The target was an immunity MXAN-0049 protein domain-containing protein from Parasphingorhabdus halotolerans, possibly just one domain of it. Its binding site consisted mostly of loops, together with a helical face and a little strand, and the starting binder was a 70-residue miniprotein. Every structure and effect on binding described here came from a prediction model and should be read as a plausible estimate, since nothing was measured.

Target sequence: MSKEIVWASNAMINPAMLRPIRHDLAESGEINKQKSLLAAKENPQGKALSKEYFPDEIFVAKDANTNYENLPHLFYAYGYWVVSGEVADVMRQFDLGGCNLYPTNVFRKDRKTSIGDKWFCLNFGNVKQAFIGNESTAVSKFGSGTTDRWNAPTILKDGQLVVRSSALSGPDIWIDAKIFNIFFVSNRLARALKAAKVATPFGLKKCVIVG

Starting binder: MLKKFFKEMLKLLKESTNDDDTEYDIIFVFKNGSIMAFQMGNFSKKNRKKLKKLIKKYSKDLEEVIIEVK

Predicted complex (target, then binder):
């Protein structure tokens, strides 16, 4: 059994990750809206962004009809990926490269009562170019099909995504330039997340490694 | 509403055909404050019609749709 495994997360294609928890754009003004738009656009593409682009407070939307006391260890909140303190503690043990974990507080609708303890906005901050779309299954060509850019599967399964062994070098969490809506983690990070029992929301699937 | 929109948009992106290699970011700003961003190509006429229909279907929930060339 090879120790060299690359894992792909289905979180960015999974609508169950969405939570109605938001930075308060109505009270933040135009500058904060522009920073939120930039973060929502650039973060999933692996751009390293400074702390000022991420909120230090997010709130359950006033029109939400449920209690979110049991938030998953990873979720999407109105433009931002958010991880629990437990996930952050694991991730910090590894090579994050340009990835940053920016503290945030999650509040109930009353804007005063905290949910959980520690939360962090996740800025992926790393890009690799190891994905091999022509050898992968269930992906589709992006654009006109001449640019070697790919859309993710609708449902991610083990063995669908193929990466070059160059994916094994560098940071332990990354976005690949060739495939949209997927982030990747190294085997050592995946194993640590699983050992801490916080990996479930990541929806990790094994890649095939070649070359 | 947001989960359904997300599924419909991902389906459109996966099934789309494009006229050339131009790449865009498309950003949906919802009245409830949610922001969703996607990468899309220069959609064919057929796919542009599908995108317009999708935007119209959610028009009462959307505040703004921003399209930027990459």
């Amino acid at each position: 059994m090879s120790k060299e495994i690359v894992w792909a997360s289905n979180a960015m294609i999974n609508p169950a990750m969405l939570r109605p928890i938001r930075h308060d754009l109505a009270e933040s003004g135009e500058i904060n809206k522009q920073k939120s738009l930039l973060a929502a656009k650039e973060n999933p593409q692996g751009k390293a962004l400074s702390k000022e682009y991420f909120p230090d407070e997010i709130f359950v939307a006033k029109d939400a009809n449920t209690n979110y006391e049991n938030l998953p260890h990873l979720f999407y909140a109105y433009g931002y990926w958010v991880v629990s303190g437990e996930v952050a503690d694991v991730m910090r043990q590894f090579d994050l490269g340009g990835c940053n974990l920016y503290p945030t507080n999650v509040f109930r609708k009353d804007r005063k009562t905290s949910i959980g303890d520690k939360w962090f906005c996740l800025n992926f901050g790393n890009v690799k170019q190891a994905f091999i779309g022509n050898e992968s299954t269930a992906v589709s060509k992006f654009g006109s099909g001449t640019t070697d850019r790919w859309n993710a599967p609708t449902i991610l399964k083990d063995g669908q995504l193929v990466v070059r062994s160059s994916a094994l070098s560098g940071p332990d969490i990354w976005i690949d330039a060739k495939i949209f809506n997927i982030f990747f983690v190294s085997n050592r990070l995946a194993r640590a997340l699983k050992a801490a029992k916080v990996a479930t929301p990541f929806g990790l699937k094994k890649c095939v490694i070649v070359g | 509403m947001l989960k359904k929109f997300f599924k419909e948009m991902l389906k459109l992106l996966k099934e789309s055909t494009n006229d050339d290699d131009t790449e865009y970011d498309i950003i949906f700003v919802f009245k409830n404050g949610s922001i969703m961003a996607f990468q899309m190509g220069n959609f064919s006429k057929k796919n542009r019609k599908k995108l317009k229909k999708l935007i119209k279907k959610y028009s009462k929930d959307l505040e703004e749709v921003i399209i930027e060339v990459k």

The binder's first helix lay against target Ile13 and Pro15, and the loop after it met the target loop running from Phe142 to Thr147. Its strands crossed the target's helical face, from Lys33 to Gln45, and reached Tyr76 and Tyr78. Each mutant was built on, and compared with, the best design so far, called the reference.

The first mutant was Q39L, in the binder's second strand, where Gln39 rested against target Gln45, Phe142 and Phe180. Predicted affinity fell. Leucine kept both aromatic neighbors but lost Gln45, and a few contacts elsewhere dropped out. The position probably suited a side chain that could lie against rings while offering a polar tip to the glutamine beside them.

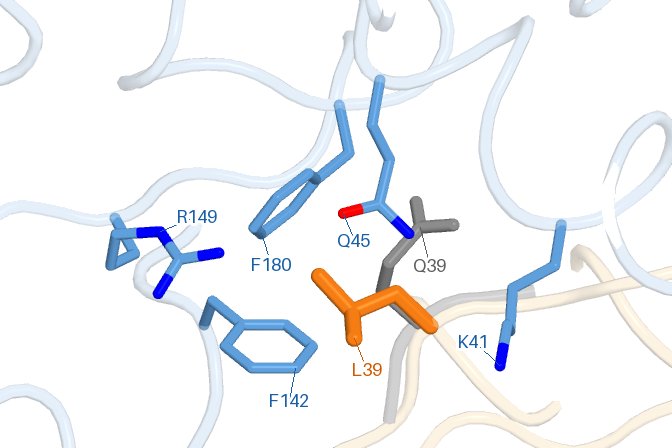
Q39L near target Gln45, Phe142 and Phe180, with the old side chain in gray, the new one in orange and target residues in blue. These views use one predicted model apiece and draw its polar contacts as dashes; only those that persist from model to model count as bonds in the text.

L10I altered the binder's first helix at a leucine that leaned on target Ile13. This mutation was expected to hurt. Isoleucine lost that contact and only grazed target Asn181. The two residues are equally large, but isoleucine branches next to the backbone, which likely cost it reach and suited the helix less well.

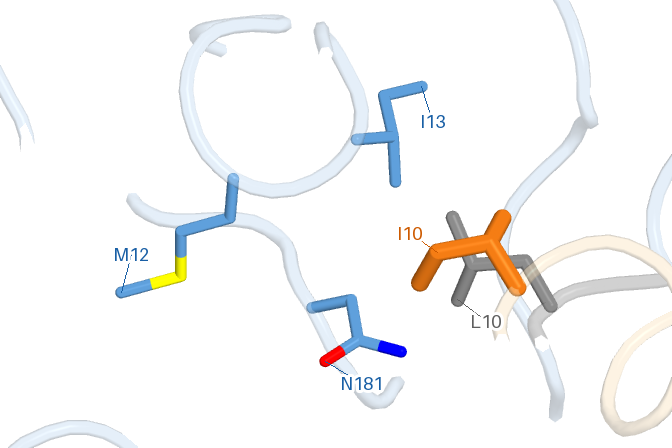
L10I with target Met12, Ile13 and Asn181.

One turn along came K14L. Binder Lys14 donated a hydrogen bond to the backbone of target Ala138, and its own backbone bonded to Ser140. The mutant was predicted to bind better and became the reference. Leucine gave up both bonds and settled against target Asn151 and Thr154, while binder Asp21 gained a bond to the backbone of Gly145. Snug packing here was apparently worth more than the bonds of a flexible lysine.

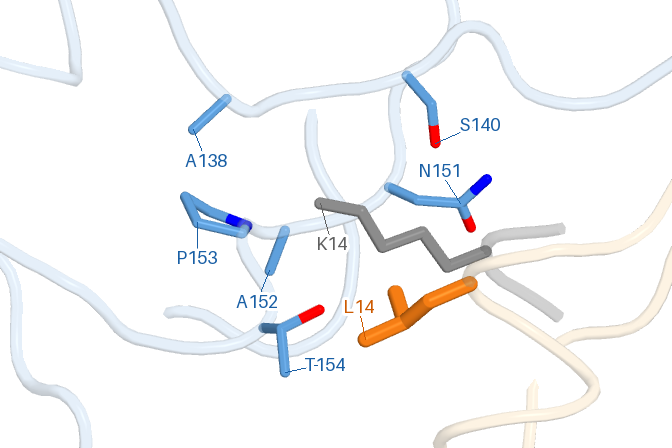
K14L among target Ala138, Ser140, Asn151 and Thr154.

K3R lay near the start of the helix, where binder Lys3 now touched target Leu18 and sat close to the like charge of Arg19. Predicted binding was about the same, and the lysine stayed. Arginine bonded to the backbones of target Pro15, Ala16 and Leu18 and packed against the latter two. It remained near Arg19, and the added contacts brought no clear benefit.

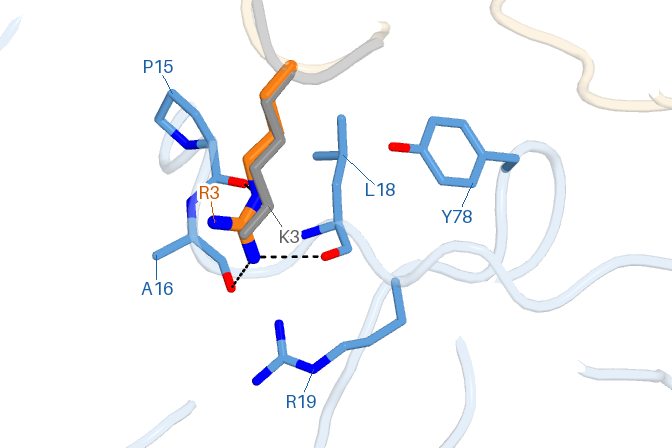
K3R beside target Pro15, Ala16, Leu18 and Arg19.

F6H replaced a ring in the binder's helix that nestled against target Ile13, Pro15 and Leu18. Predicted affinity fell sharply. Histidine kept only Leu18. In this setting, the smaller and more polar ring seemed unable to cover the hydrophobic patch or to make up for the lost packing with a hydrogen bond.

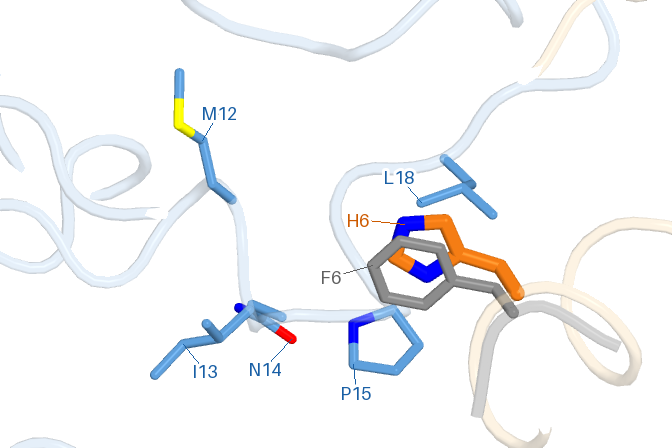
F6H with target Ile13, Pro15 and Leu18.

In the binder's second strand, A37M enlarged an alanine that sat against target Ala40 and Lys41. The mutant was far inferior by the score. Methionine touched only Lys41, and binder Asp25 and Gln39 both lost hold of target Gln45. A long side chain probably wedged the sheet away from the target helix.

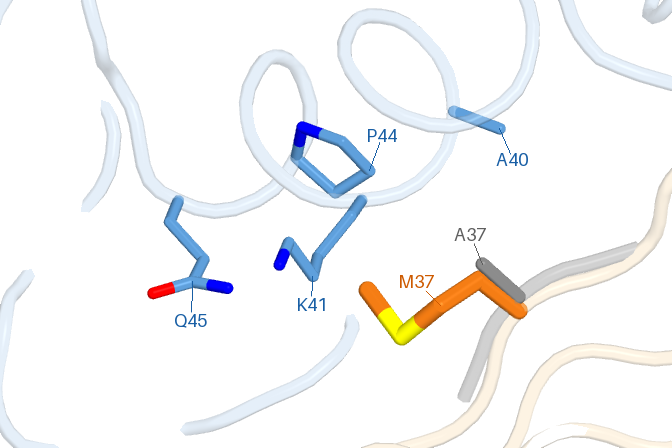
A37M facing target Ala40, Lys41 and Gln45.

K70S shortened the binder's C-terminal residue, which hydrogen-bonded to target Gln45 but lay near the positive Arg149. Predicted binding was weaker. Serine made no lasting contact with the target, suggesting that the lysine's reach and hydrogen bond outweighed any repulsion.

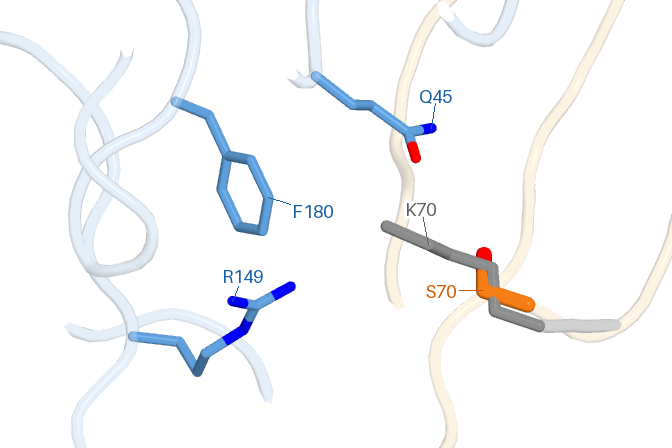
K70S near target Gln45 and Arg149.

N18S fell in the loop after the binder's helix, where Asn18 lay against target Gly143 and bonded to its backbone. The mutant was predicted to bind worse. Serine still touched Gly143 but made no hydrogen bond, and binder Asp21 lost its bond to Gly145. Glycine leaves its backbone accessible, and the longer amide was likely better placed to use it.

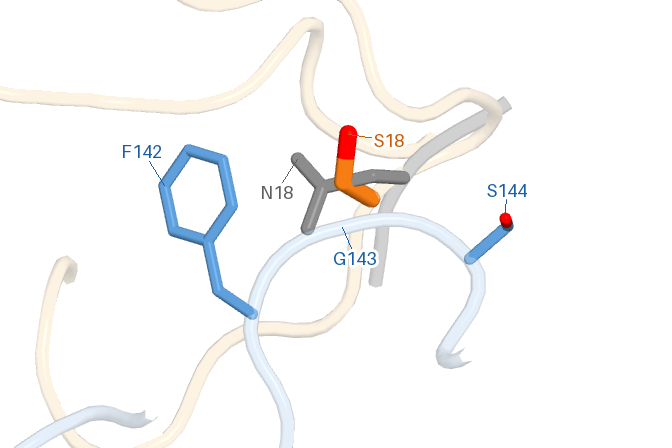
N18S along target Phe142, Gly143 and Ser144.

E23S changed a glutamate in the binder's first strand that packed against target Phe142 and formed a salt bridge with Arg149. It was expected to hurt badly. Serine kept the Phe142 contact and even hydrogen-bonded to Arg149, but the charge pair was gone, along with several contacts elsewhere. A neutral bond was apparently a poor substitute for a carboxylate beside this arginine.

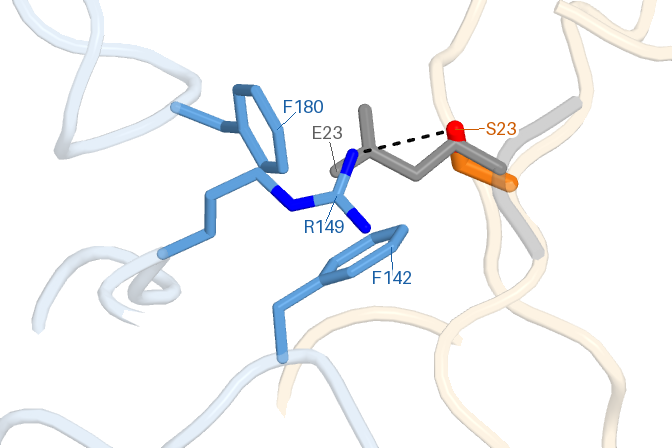
E23S with target Phe142 and Arg149.

D21N removed a charge from the binder's loop. Asp21 bonded to the side chains of target Ser144 and Thr146 and the backbones of Ser144 and Gly145, and it touched Thr147. Predicted affinity hardly moved, so the reference stood. Asparagine preserved everything except the Gly145 bond. These partners are all uncharged, so shape and hydrogen bonding probably mattered more than charge.

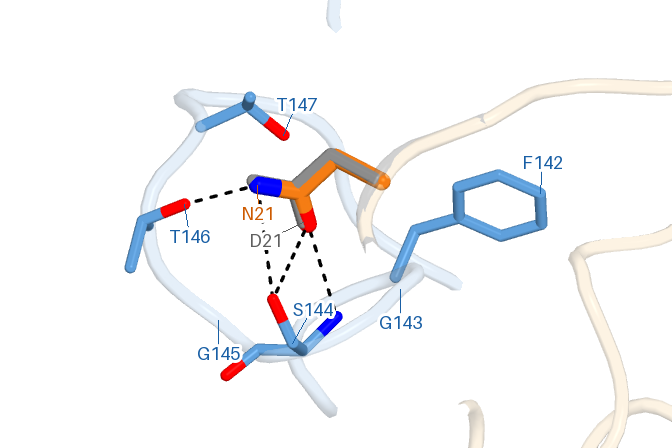
D21N within the target loop from Phe142 to Thr147.

L14H revisited the binder's helix, where Leu14 rested on target Asn151 and Thr154. Predicted affinity rose, and this mutant became the reference. Histidine restored the bonds to Ala138 and Ser140 seen with lysine, while packing against Ser140, Pro153 and Thr154. The backbone of binder Leu13 also gained a bond to target Asn151. The imidazole ring seemed to combine the lysine's hydrogen bonding with the leucine's close packing.

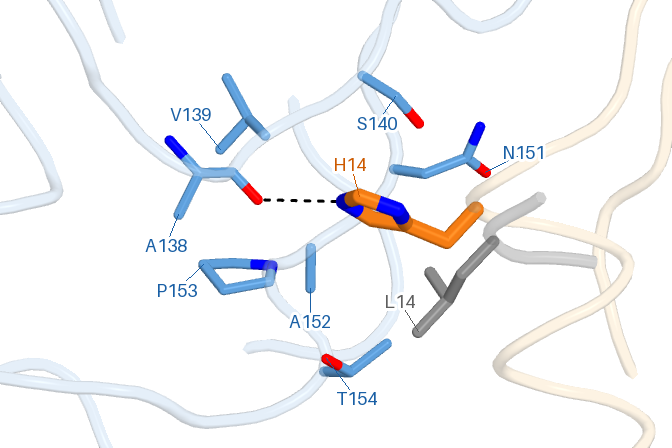
L14H among target Ala138, Ser140, Asn151, Pro153 and Thr154.

N32D+G33L+A37Q changed the binder's second strand and the turn leading into it. Asn32 bonded to and lay against target Tyr78, Gly33 only brushed Arg22 and Tyr78, and Ala37 touched Lys41. Predicted binding was much weaker. Aspartate traded Tyr78 for Arg22, leucine scarcely reached Arg22, and glutamine met Ala40 and Lys41. No single mutation could be blamed, although crowding at position 37 would agree with the methionine result, and losing a flexible glycine might have strained the turn.

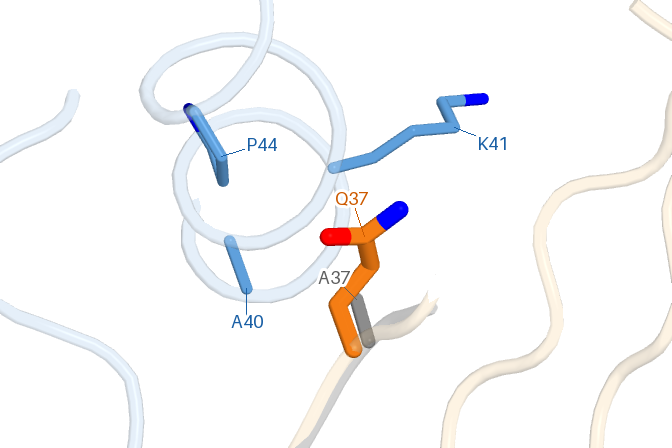
A37Q, one of the three mutations, facing target Ala40, Lys41 and Pro44.

K3R+S16A+S34A spanned the binder's helix, loop and second strand. Lys3 by then touched target Pro15, Ser16 grazed Asn151, and Ser34 lay against Tyr78. The combination was superior by the score and was carried forward as the reference. Arg3 bonded to the backbones of target Pro15 and Leu18 and packed against both and Ala16, again close to Arg19. Binder Ala16 made no persistent contact, Ala34 kept Tyr78, and the backbone of binder Asn32 gained a bond to target Arg22. Since K3R alone had been neutral on an earlier reference, the gain might have come from the alanines, the changed background or the three mutations together.

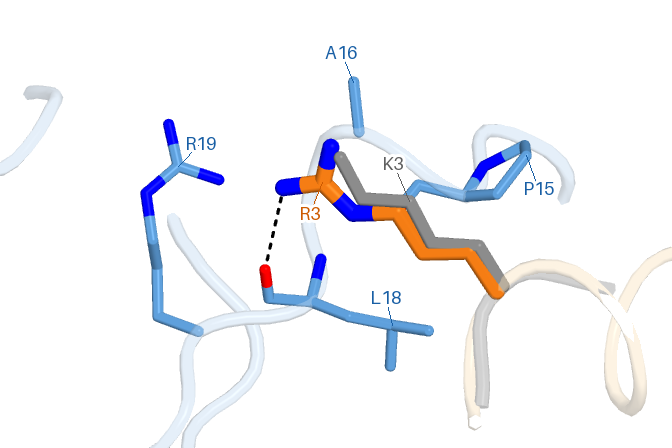
K3R, one of the three mutations, beside target Pro15, Ala16, Leu18 and Arg19.

D19E lengthened an acidic residue in the binder's loop that only skimmed target Ser144. Predicted binding was essentially unchanged, and the mutation was not kept. Glutamate made the same faint contact, as might be expected at the edge of an interface.

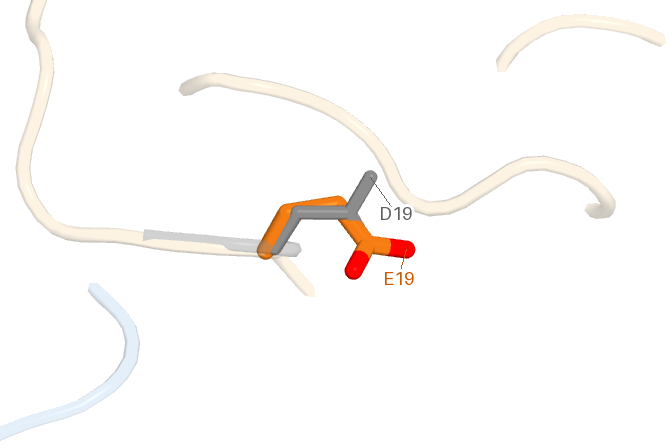
D19E, with no target residue close enough to be drawn.

F6H was then made on the newer reference, in which binder Phe6 packed against target Ile13 and Pro15. This time predicted affinity held about level, and the phenylalanine stayed. Histidine lost Pro15 but kept Ile13 and bonded to the backbone of Met12. That bond, perhaps with Arg3 now holding the neighboring residues, may have offset the polarity that proved so costly before. The same mutation could evidently fare quite differently in a different background.

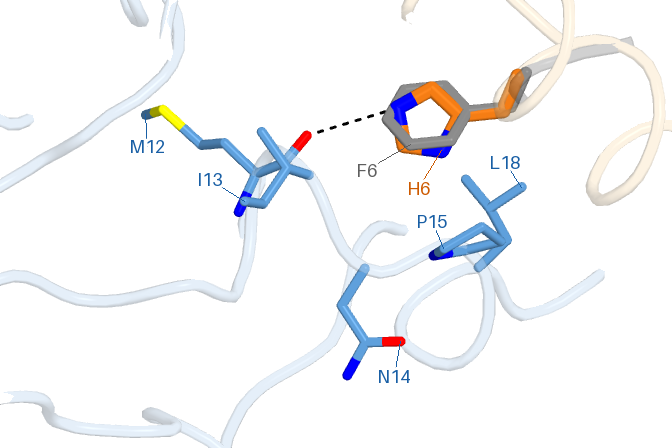
F6H with target Met12, Ile13 and Pro15.

The best design overall was therefore the one that emerged from the K3R+S16A+S34A mutant. Relative to the start it carried K3R+K14H+S16A+S34A, and it was predicted to bind far better, with a confidently modelled interface.

Final binder: MLRKFFKEMLKLLHEATNDDDTEYDIIFVFKNGAIMAFQMGNFSKKNRKKLKKLIKKYSKDLEEVIIEVK

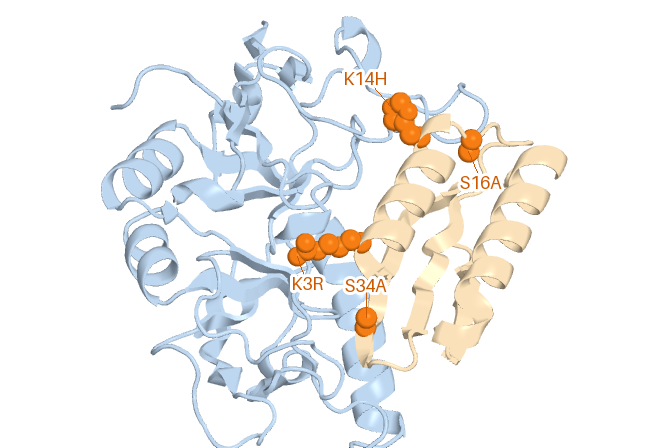
The final complex, with the target in pale blue, the binder in pale orange and the side chains that differ from the start as orange spheres.

The predictions favored a binder that met each part of this site with its own chemistry. Against target Ile13 and Pro15, they preferred leucine at binder position 10, with phenylalanine the safer choice at 6. At 14, between target Ala138, Ser140, Pro153 and Thr154, they favored histidine, which could both pack and hydrogen-bond. The glycine-rich target loop suited asparagine at 18 and either aspartate or asparagine at 21. Target Arg149 called for the charge of Glu23, and the region around Gln45 for the polar reach of Gln39 and Lys70, while position 37 did best as a small alanine against the target helix. Arg3, Ala16 and Ala34 were favored only as a set. Binder Ile35 against the helix and Tyr76, and the salt bridges from Glu64 and Glu68 to target Lys33 and Lys41, were present at start and finish but never tested. The changes to avoid, by these predictions, were bulk at 37, isoleucine at 10, a purely hydrophobic leucine at 39, and shortening the polar side chains at 18, 70 and especially 23.